The target is human tyrosine-protein phosphatase non-receptor type 20 (PTPN20): IMQEFMALELKNLPGEFNSGNQPSNREKNRYRDILPYDSTRVPLGKSKDYINASYIRIVNCGEEYFYIATQGPLLSTIDDFWQMVLENNSNVIAMITREIEGGIIKCYHYWPISLKKPLELKHFRVFLENYQILQYFIIRMFQVVEKSTGTSHSVKQLQFTKWPDHGTPASADSFIKYIRYARKSHLTGPMVVHCSAGIGRTGVFLCVDVVFCAIVKNCSFNIMDIVAQMREQRSGMVQTKEQYHFCYDIVLEV

The starting binder is a nanobody, numbered sequentially along its chain: QVQLQESGGGLVQPGGSLRLSCAASGFTFSSYRMSWVRQAPGEGREWVSGISSSGGSTDYADSVKGRFTIARDNVKNTLYLLMDSLKSDDTAVYYCAKEGRQTTGSQPDHFDSWGQGTQVTVSS

Computed backbone of the complex, before any changes:
């Protein structure tokens, strides 16, 4: 396991970060040094505007699993985030962070605060239709309406609330239930997955989701290969050796 | 037919206590994990506490930990919630909820049956 992670860390990956490094886009990044590759970044609209988000396609046993890995939205990027979700027809958002952890803002509160008042954005209105607070995660049902067309789209957000401030969860069980619920909830478009930076916890989620799908289909899988595929499409996916080890720990519990 | 009937709600002052009961019928009560869920006016549902089928394992939401106690009597087919040190934030309709059995495909914890609820109001 440790040698696999070191091999992944030593691999040189060619890729450019020109769009994320433009001065006009610097304020759109939560972390200055965590950027999408130009070749895989998610474009916004016809002008192909910038958001810190990457398409991730993982192939295993002839099956393709499609995600958007992205940072936790900033106040200035909330409109862009919802535009991305709508333009890609995504119906699931997996949020693997609390808004504030250890006194530090990890993700802005990008959704409507209450059932009573929608979130008014430049081009969209987002309604919180219902929510349930479960033991390990919160389920929120949104209706997103594009103002110009009246077109609406249903989105389920799943916020995992029990990832510890340091390290990885002591018990994999709650995270397993969370991932399985997210997969069961998926209907359309790539699954949008984020934490704070969109590479650590997000990488663990994607890896384990692919493994669970492989197990259901009675197919083989290779965690090192899955992580290698992710890293080709968004730099640094699965950030630490502890997170890499946790991918194995989860699989062993299944 | 699964039936869950909550009782024991009412009006109490802050710091007061209540004991909620849920009479269960129409299923093998002792085979299922049970939970209490609450919903304040204009809010979503919030899980409060859960108890294993045998009663040997209990869990609580952080907001009620140390103040609420969940219990069950598998002979009487009854679920309980003892609520102490009540606060105004505890004002809600409290529901008894039956968890579904885990099936192939690994369902998350979710509730397949609910009672009608009992109102708890904490006000000075």
């Amino acid at each position: 396991i440790m040698q696999e992670f070191m091999a992944l860390e030593l691999k040189n990956l060619p890729g450019e970060f020109n769009s994320g490094n433009q001065p006009s886009n610097r304020e759109k990044n939560r972390y200055r040094d965590i950027l999408p590759y130009d070749s895989t970044r998610v474009p916004l609209g016809k002008s192909k505007d910038y958001i810190n988000a990457s398409y991730i396609r993982i192939v295993n046993c002839g099956e393709e699993y499609f995600y958007i890995a992205t940072q936790g939205p900033l106040l200035s990027t909330i409109d862009d985030f919802w535009q991305m979700v709508l333009e890609n027809n995504s119906n699931v958002i997996a949020m693997i962070t609390r808004e504030i952890e250890g006194g530090i803002i990890k993700c802005y509160h990008y959704w409507p605060i209450s059932l009573k008042k929608p979130l008014e954005l430049k081009h969209f209105r987002v309604f919180l239709e219902n929510y349930q607070i479960l033991q390990y995660f919160i389920i929120r049902m949104f209706q997103v309406v594009e103002k110009s067309t009246g077109t609406s789209h249903s989105v389920k957000q799943l916020q995992f609330t029990k990832w510890p401030d340091h390290g990885t969860p002591a018990s994999a069980d709650s995270f397993i239930k969370y991932i399985r619920y997210a997969r069961k909830s998926h209907l359309t478009g790539p699954m949008v997955v984020h934490c704070s930076a969109g590479i650590g916890r997000t990488g663990v989620f994607l890896c384990v989701d692919v493994v669970f799908c492989a197990i259901v289909k009675n197919c083989s899988f290779n965690i090192m290969d899955i992580v290698a595929q992710m890293r080709e499409q968004r730099s640094g996916m699965v950030q630490t050796k502890e997170q890499y080890h946790f991918c194995y720990d989860i699989v062993l519990e299944v | 037919q699964v039936q869950l009937q909550e009782s024991g709600g009412g009006l109490v002052q802050p710091g007061g206590s209540l004991r909620l009961s849920c009479a269960a019928s129409g299923f093998t009560f002792s085979s299922y994990r049970m939970s209490w869920v609450r919903q304040a006016p204009g809010e979503g549902r919030e899980w409060v506490s859960g108890i294993s089928s045998s009663g040997g394992s209990t869990d609580y939401a952080d907001s009620v930990k140390g103040r609420f106690t969940i219990a069950r009597d598998n002979v009487k087919n009854t679920l309980y919630l003892l609520m102490d040190s009540l606060k105004s934030d505890d004002t809600a309709v409290y529901y008894c909820a039956k968890e579904g059995r885990q099936t192939t495909g690994s369902q998350p914890d979710h509730f397949d049956s609910w009672g009608q609820g009992t109102q708890v109001t904490v006000s000075s």

However plausible, the structures and binding effects described here are computed, not measured.

The first mutant has isoleucine in place of Pro108 and glutamine in place of Asp109, both in the binder's CDR3 loop. Neither original residue has assignable contacts, because the starting design finds no dependable position on the target. The variant should bind just as poorly as the start. It too lacks a defined interface, and the start remains the incumbent.

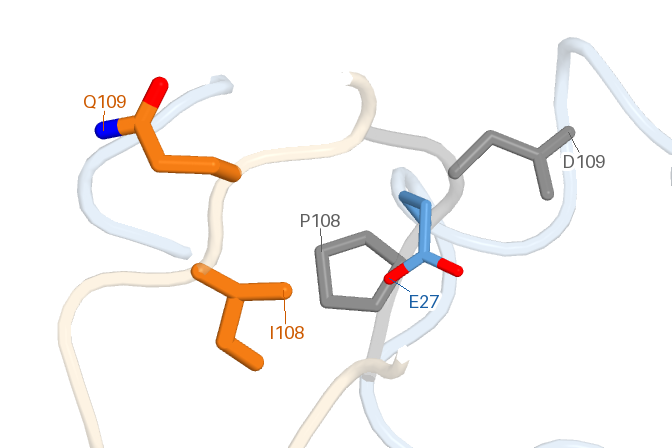
Isoleucine for Pro108 and glutamine for Asp109 near target Glu27, with the old binder laid onto the new pose, old side chains gray, new ones orange and target residues blue. The close-ups each come from a single predicted structure, whose polar contacts are dashed; only those that persist from model to model count as bonds in the text.

The next mutant puts tyrosine in place of Gly105, another CDR3 residue without known partners. Per the model, this probably leaves affinity as poor as before. One aromatic ring here is not enough to settle the binder, and the mutant is set aside.

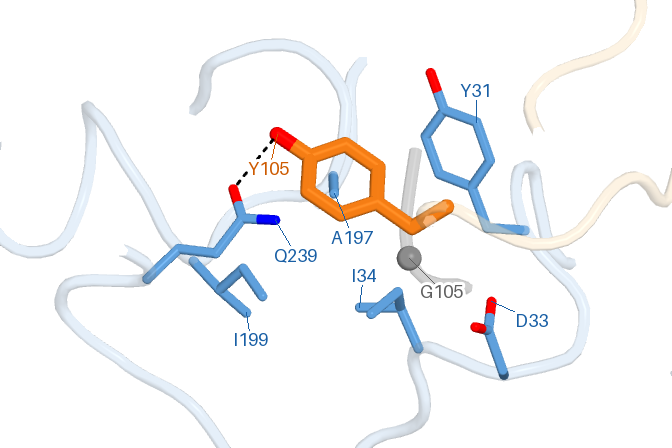
Tyrosine for Gly105, overlaid near target Tyr31, Asp33 and Ile34.

Glutamate in place of Asp109 comes with tyrosine in place of His110, again at CDR3 positions with no established contacts. Against the incumbent, the pair likely ties on predicted binding. Placement on the target stays uncertain, and neither mutation is kept.

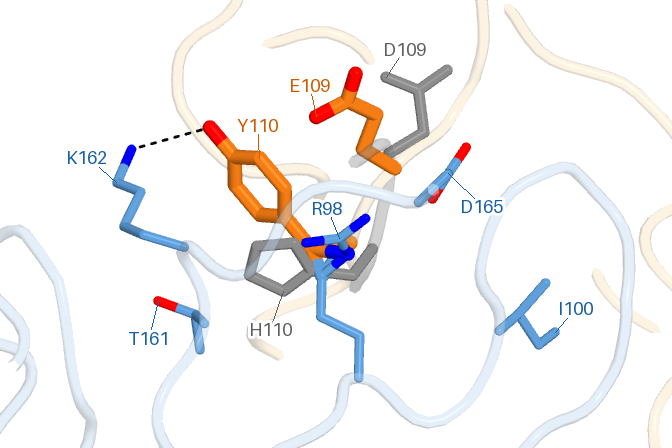
Glutamate for Asp109 and tyrosine for His110, overlaid near target Arg98, Ile100 and Lys162.

Another mutant of the still unplaced CDR3 has tryptophan in place of Gln102, tyrosine in place of Gly105 and leucine in place of Gln107. It is predicted to bind far more tightly and becomes the incumbent. The binder now settles against target helices, with Trp102 on target Lys177, Tyr105 on target Ile215 and Val216, and Leu107 on target Lys184. Lysine offers a hydrocarbon stem beneath its charge, so all three may bury nonpolar surface. Tyr105 did not suffice alone, and the credit cannot be divided further.

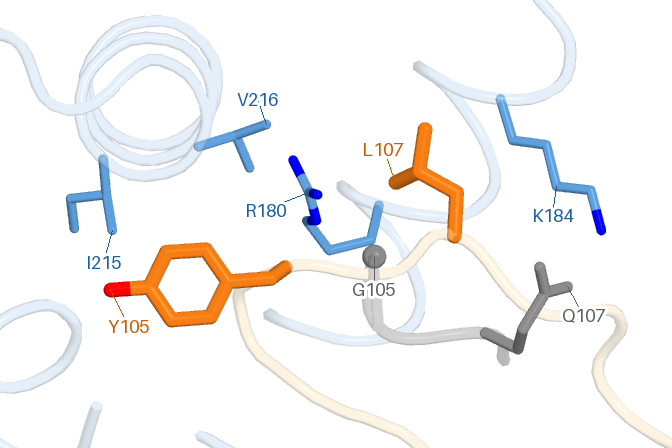
Tyrosine for Gly105 and leucine for Gln107, with target Arg180, Lys184, Ile215 and Val216.

Tryptophan in place of Tyr105 enlarges the ring resting on target Ile215 and Val216. In the model, this probably does not alter affinity, so tyrosine stays. The indole keeps both contacts and hydrogen-bonds to the Ile215 backbone, while binder Asp59 and Trp102 gain packing on target Gln135 and Ile176, respectively. Target Lys177 escapes the like charge of binder Arg33 but loses its salt bridge to binder Glu99, and binder Leu107 leaves target Lys184. Gains and losses may cancel.

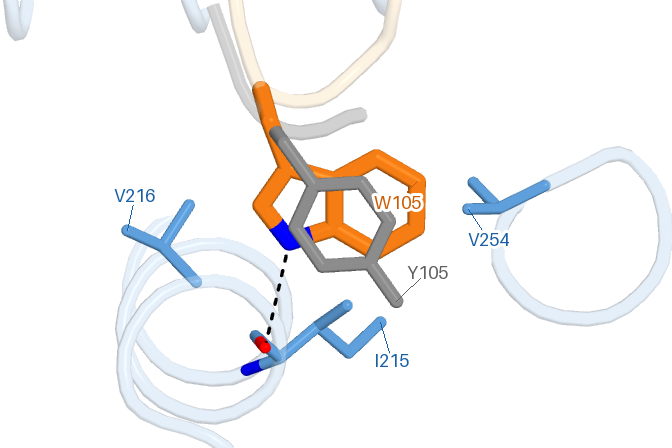
Tryptophan for Tyr105, with target Ile215, Val216 and Val254.

In CDR2, asparagine in place of Asp59 neutralizes a side chain that hydrogen-bonds to target Gln135. Against the incumbent, it likely loses heavily on predicted binding and is dropped. The binder can no longer be placed reliably. Since asparagine can also form hydrogen bonds, the contacts do not explain so large an effect.

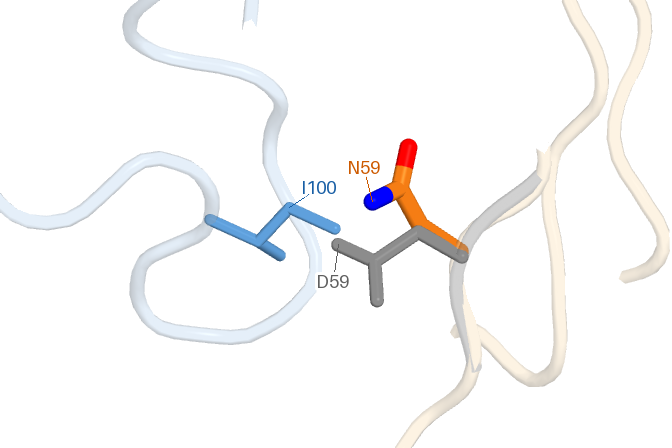
Asparagine for Asp59, overlaid near target Ile100.

Back in CDR3, alanine in place of Gly100 accompanies leucine in place of Thr104. The glycine has no lasting target contact; the threonine lies against target Phe212, Ile215 and Val254, and its backbone hydrogen-bonds to target Arg180. This variant is expected to bind far more tightly, and both mutations are carried forward. Leu104 keeps the three nonpolar partners and also presses on target Arg180 and Val216, suggesting a fuller fit to a greasy patch. Elsewhere, binder Trp102 gains target Ile176, binder Tyr105 loses target Ile215, and binder Arg33 is no longer near target Lys177. Ala100 has no steady partner, but leucine cannot claim the credit alone.

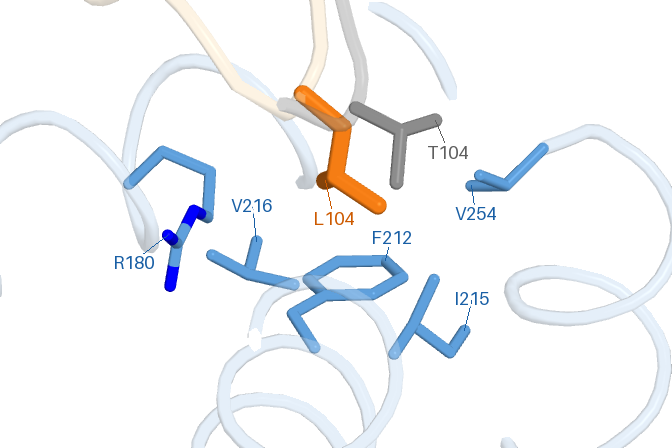
Leucine for Thr104, with target Arg180, Phe212, Ile215, Val216 and Val254.

Tryptophan in place of Tyr105 returns in this new background, where the tyrosine touches only target Val216. Per the model, affinity is probably unchanged, and the incumbent stands. Trp105 keeps that contact, and binder His110 gains packing and a hydrogen bond with target Tyr136, but binder Leu104 loses target Ile215. The larger ring again seems to redistribute contacts without net benefit.

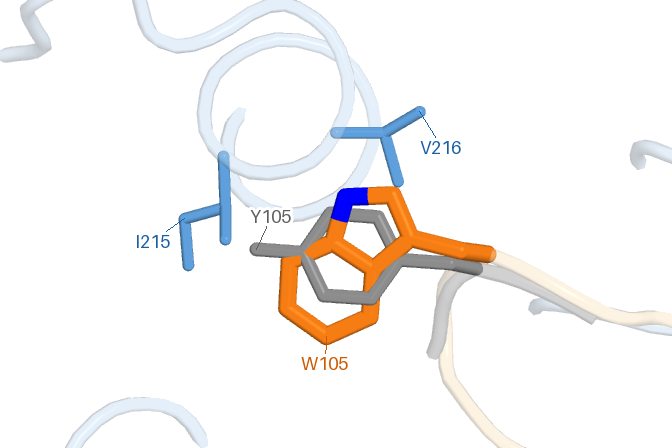
Tryptophan for Tyr105, with target Ile215 and Val216.

The next mutant has histidine in place of Asp59, which hydrogen-bonds to target Gln135, and valine in place of His110, which leans on target Leu134. The pair likely wins slightly on predicted binding and becomes the incumbent. Val110 reaches target Phe137 as well as Leu134, whereas His59 only grazes Gln135. Better nonpolar packing may outweigh the lost hydrogen bond, though neither mutation is tested alone. At least alongside Val110, position 59 needs neither that bond nor a negative charge.

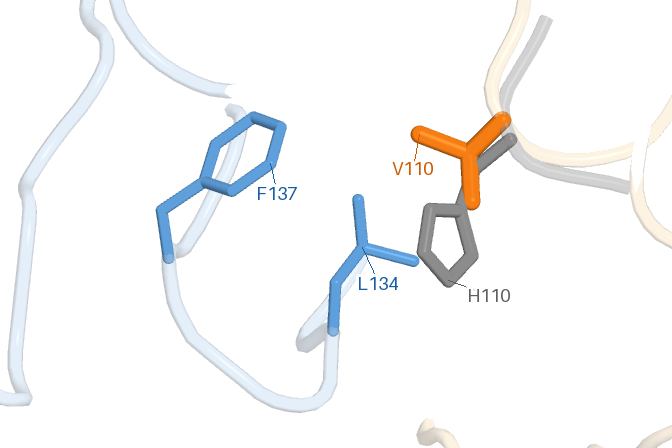
Valine for His110, with target Leu134 and Phe137.

Glutamine in place of Leu104, leucine in place of Tyr105 and glutamine in place of Leu107 come together. In the incumbent, Leu104 contacts target Arg180, Phe212, Ile215 and Val254, Tyr105 meets target Val216, and Leu107 lies along target Arg180 and Lys184. The variant is expected to bind far less tightly and is discarded. No dependable binding mode remains. Polar amides probably make poor substitutes for leucines on these surfaces, although loss of the aromatic ring may also contribute.

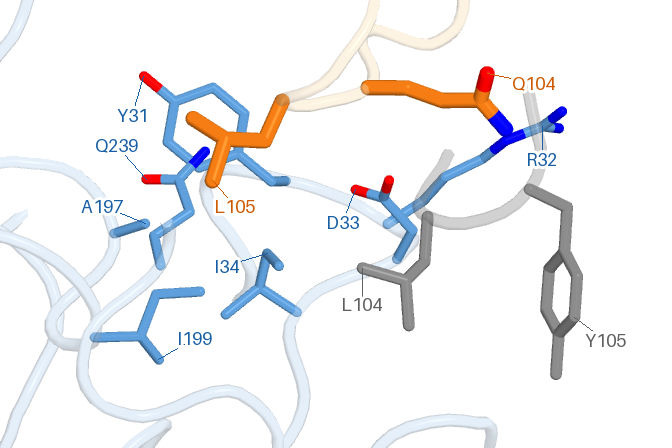
Leucine for Tyr105 and glutamine for Leu104, overlaid near target Tyr31, Arg32, Asp33 and Ile34.

Glutamate in place of Ser106 adds charge at a CDR3 position with no persistent target contact. Per the model, this probably lowers affinity sharply, so serine stays. The glutamate merely brushes target Arg180. Target Lys184 gains a hydrogen bond to the backbone of binder Pro108 but loses its packing with binder Leu107 and its salt bridge to binder Asp109. The acid appears to disturb the loop without forming a useful ion pair of its own.

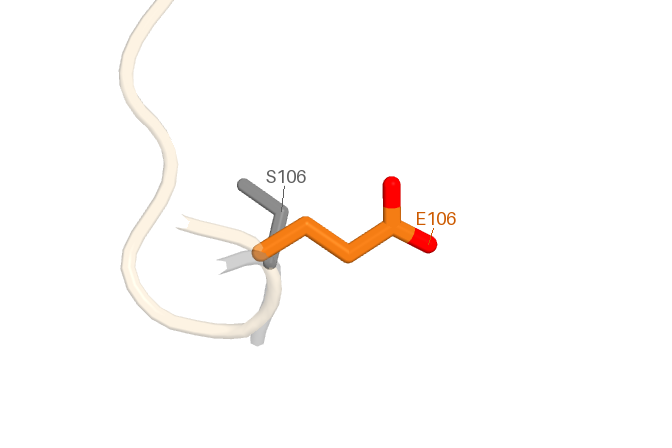
Glutamate for Ser106, with no target residue close enough to be drawn.

Glycine in place of Ala100 removes a methyl group that has no steady contact with the target. Against the incumbent, the reversion likely loses on predicted binding, and alanine is retained. Glycine likewise finds no partner, yet binder Leu107 slips off target Lys184. New polar links from binder His59, Glu99 and Pro108 to target Gln135, Lys177 and Lys184, respectively, apparently fail to compensate. Alanine thus contributes in its own right, perhaps by limiting the loop's flexibility.

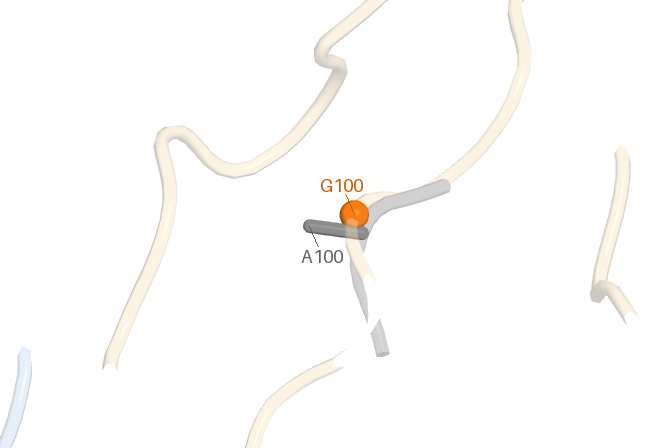
Glycine for Ala100, with no target residue close enough to be drawn.

Tyrosine in place of Val110 enlarges the side chain that meets target Leu134 and Phe137. The variant is predicted to bind far less tightly and is not kept. The binder loses its defined position, possibly because the phenol ring is too long for a space that accepts valine or histidine.

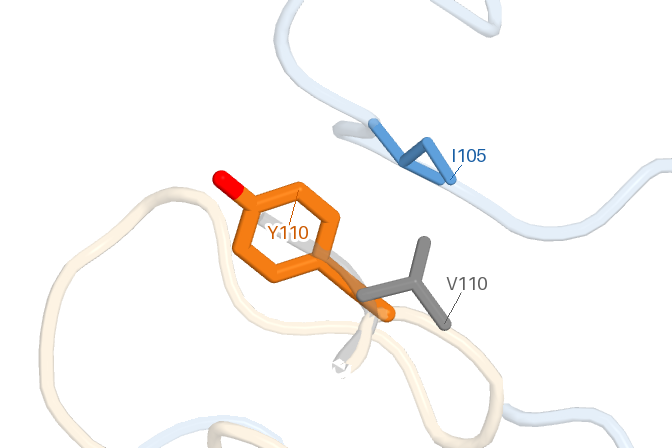
Tyrosine for Val110, overlaid near target Ile105.

Serine in place of Arg101 and aspartate in place of Ser106 are combined with tyrosine in place of Val110. Of the old residues, only valine steadily touches the target, at Leu134 and Phe137. The combination likely loses by a wide margin on predicted binding, leaving the incumbent in place. Again no reliable interface forms. Tyr110 could account for this alone, so the effects of the other two mutations remain unknown.

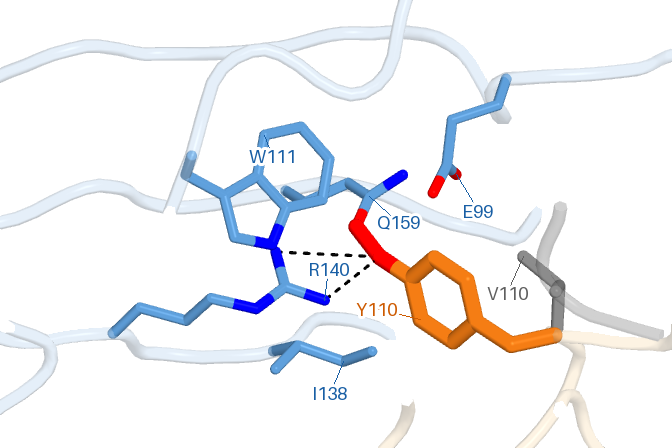
Tyrosine for Val110, overlaid near target Glu99, Trp111 and Arg140.

The best design, predicted to bind far better than the start, carries His59, Ala100, Trp102, Leu104, Tyr105, Leu107 and Val110: QVQLQESGGGLVQPGGSLRLSCAASGFTFSSYRMSWVRQAPGEGREWVSGISSSGGSTHYADSVKGRFTIARDNVKNTLYLLMDSLKSDDTAVYYCAKEARWTLYSLPDVFDSWGQGTQVTVSS

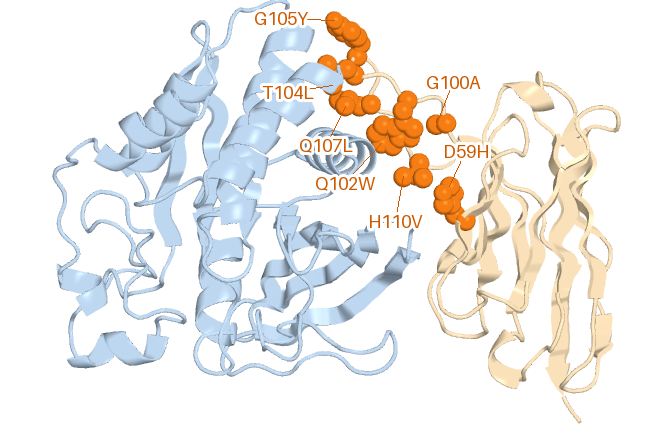
The whole final complex, with the target pale blue, the binder pale orange and side chains that differ from the start as orange spheres.

The predictions favor a binder whose CDR3 lays nonpolar side chains across the target's helices. Trp102 covers target Lys177 and Arg180, Leu104 fits against target Phe212, Ile215 and Val254, and Leu107 lies along target Arg180 and Lys184. Tyrosine and tryptophan serve about equally at position 105, beside target Val216. Polar contacts complete the fit: the backbones of Leu104 and Leu107 hydrogen-bond to target Arg180 and Lys184, respectively, and binder Asp109 forms a salt bridge with that lysine.

The unmutated framework holds a target strand. Binder Arg45 pairs backbone to backbone with target Tyr131 and Ile133, as does binder Trp47 with Ile133, supported by binder Glu43, Gly44 and Glu46. Nearby, target Leu134 and Phe137 appear to suit a compact nonpolar residue such as valine at binder position 110, and alanine is preferred to glycine at binder position 100. The predictions argue against tyrosine at 110, glutamate at 106, asparagine at 59, and the joint exchange of Leu104 and Leu107 for glutamines with Tyr105 for leucine.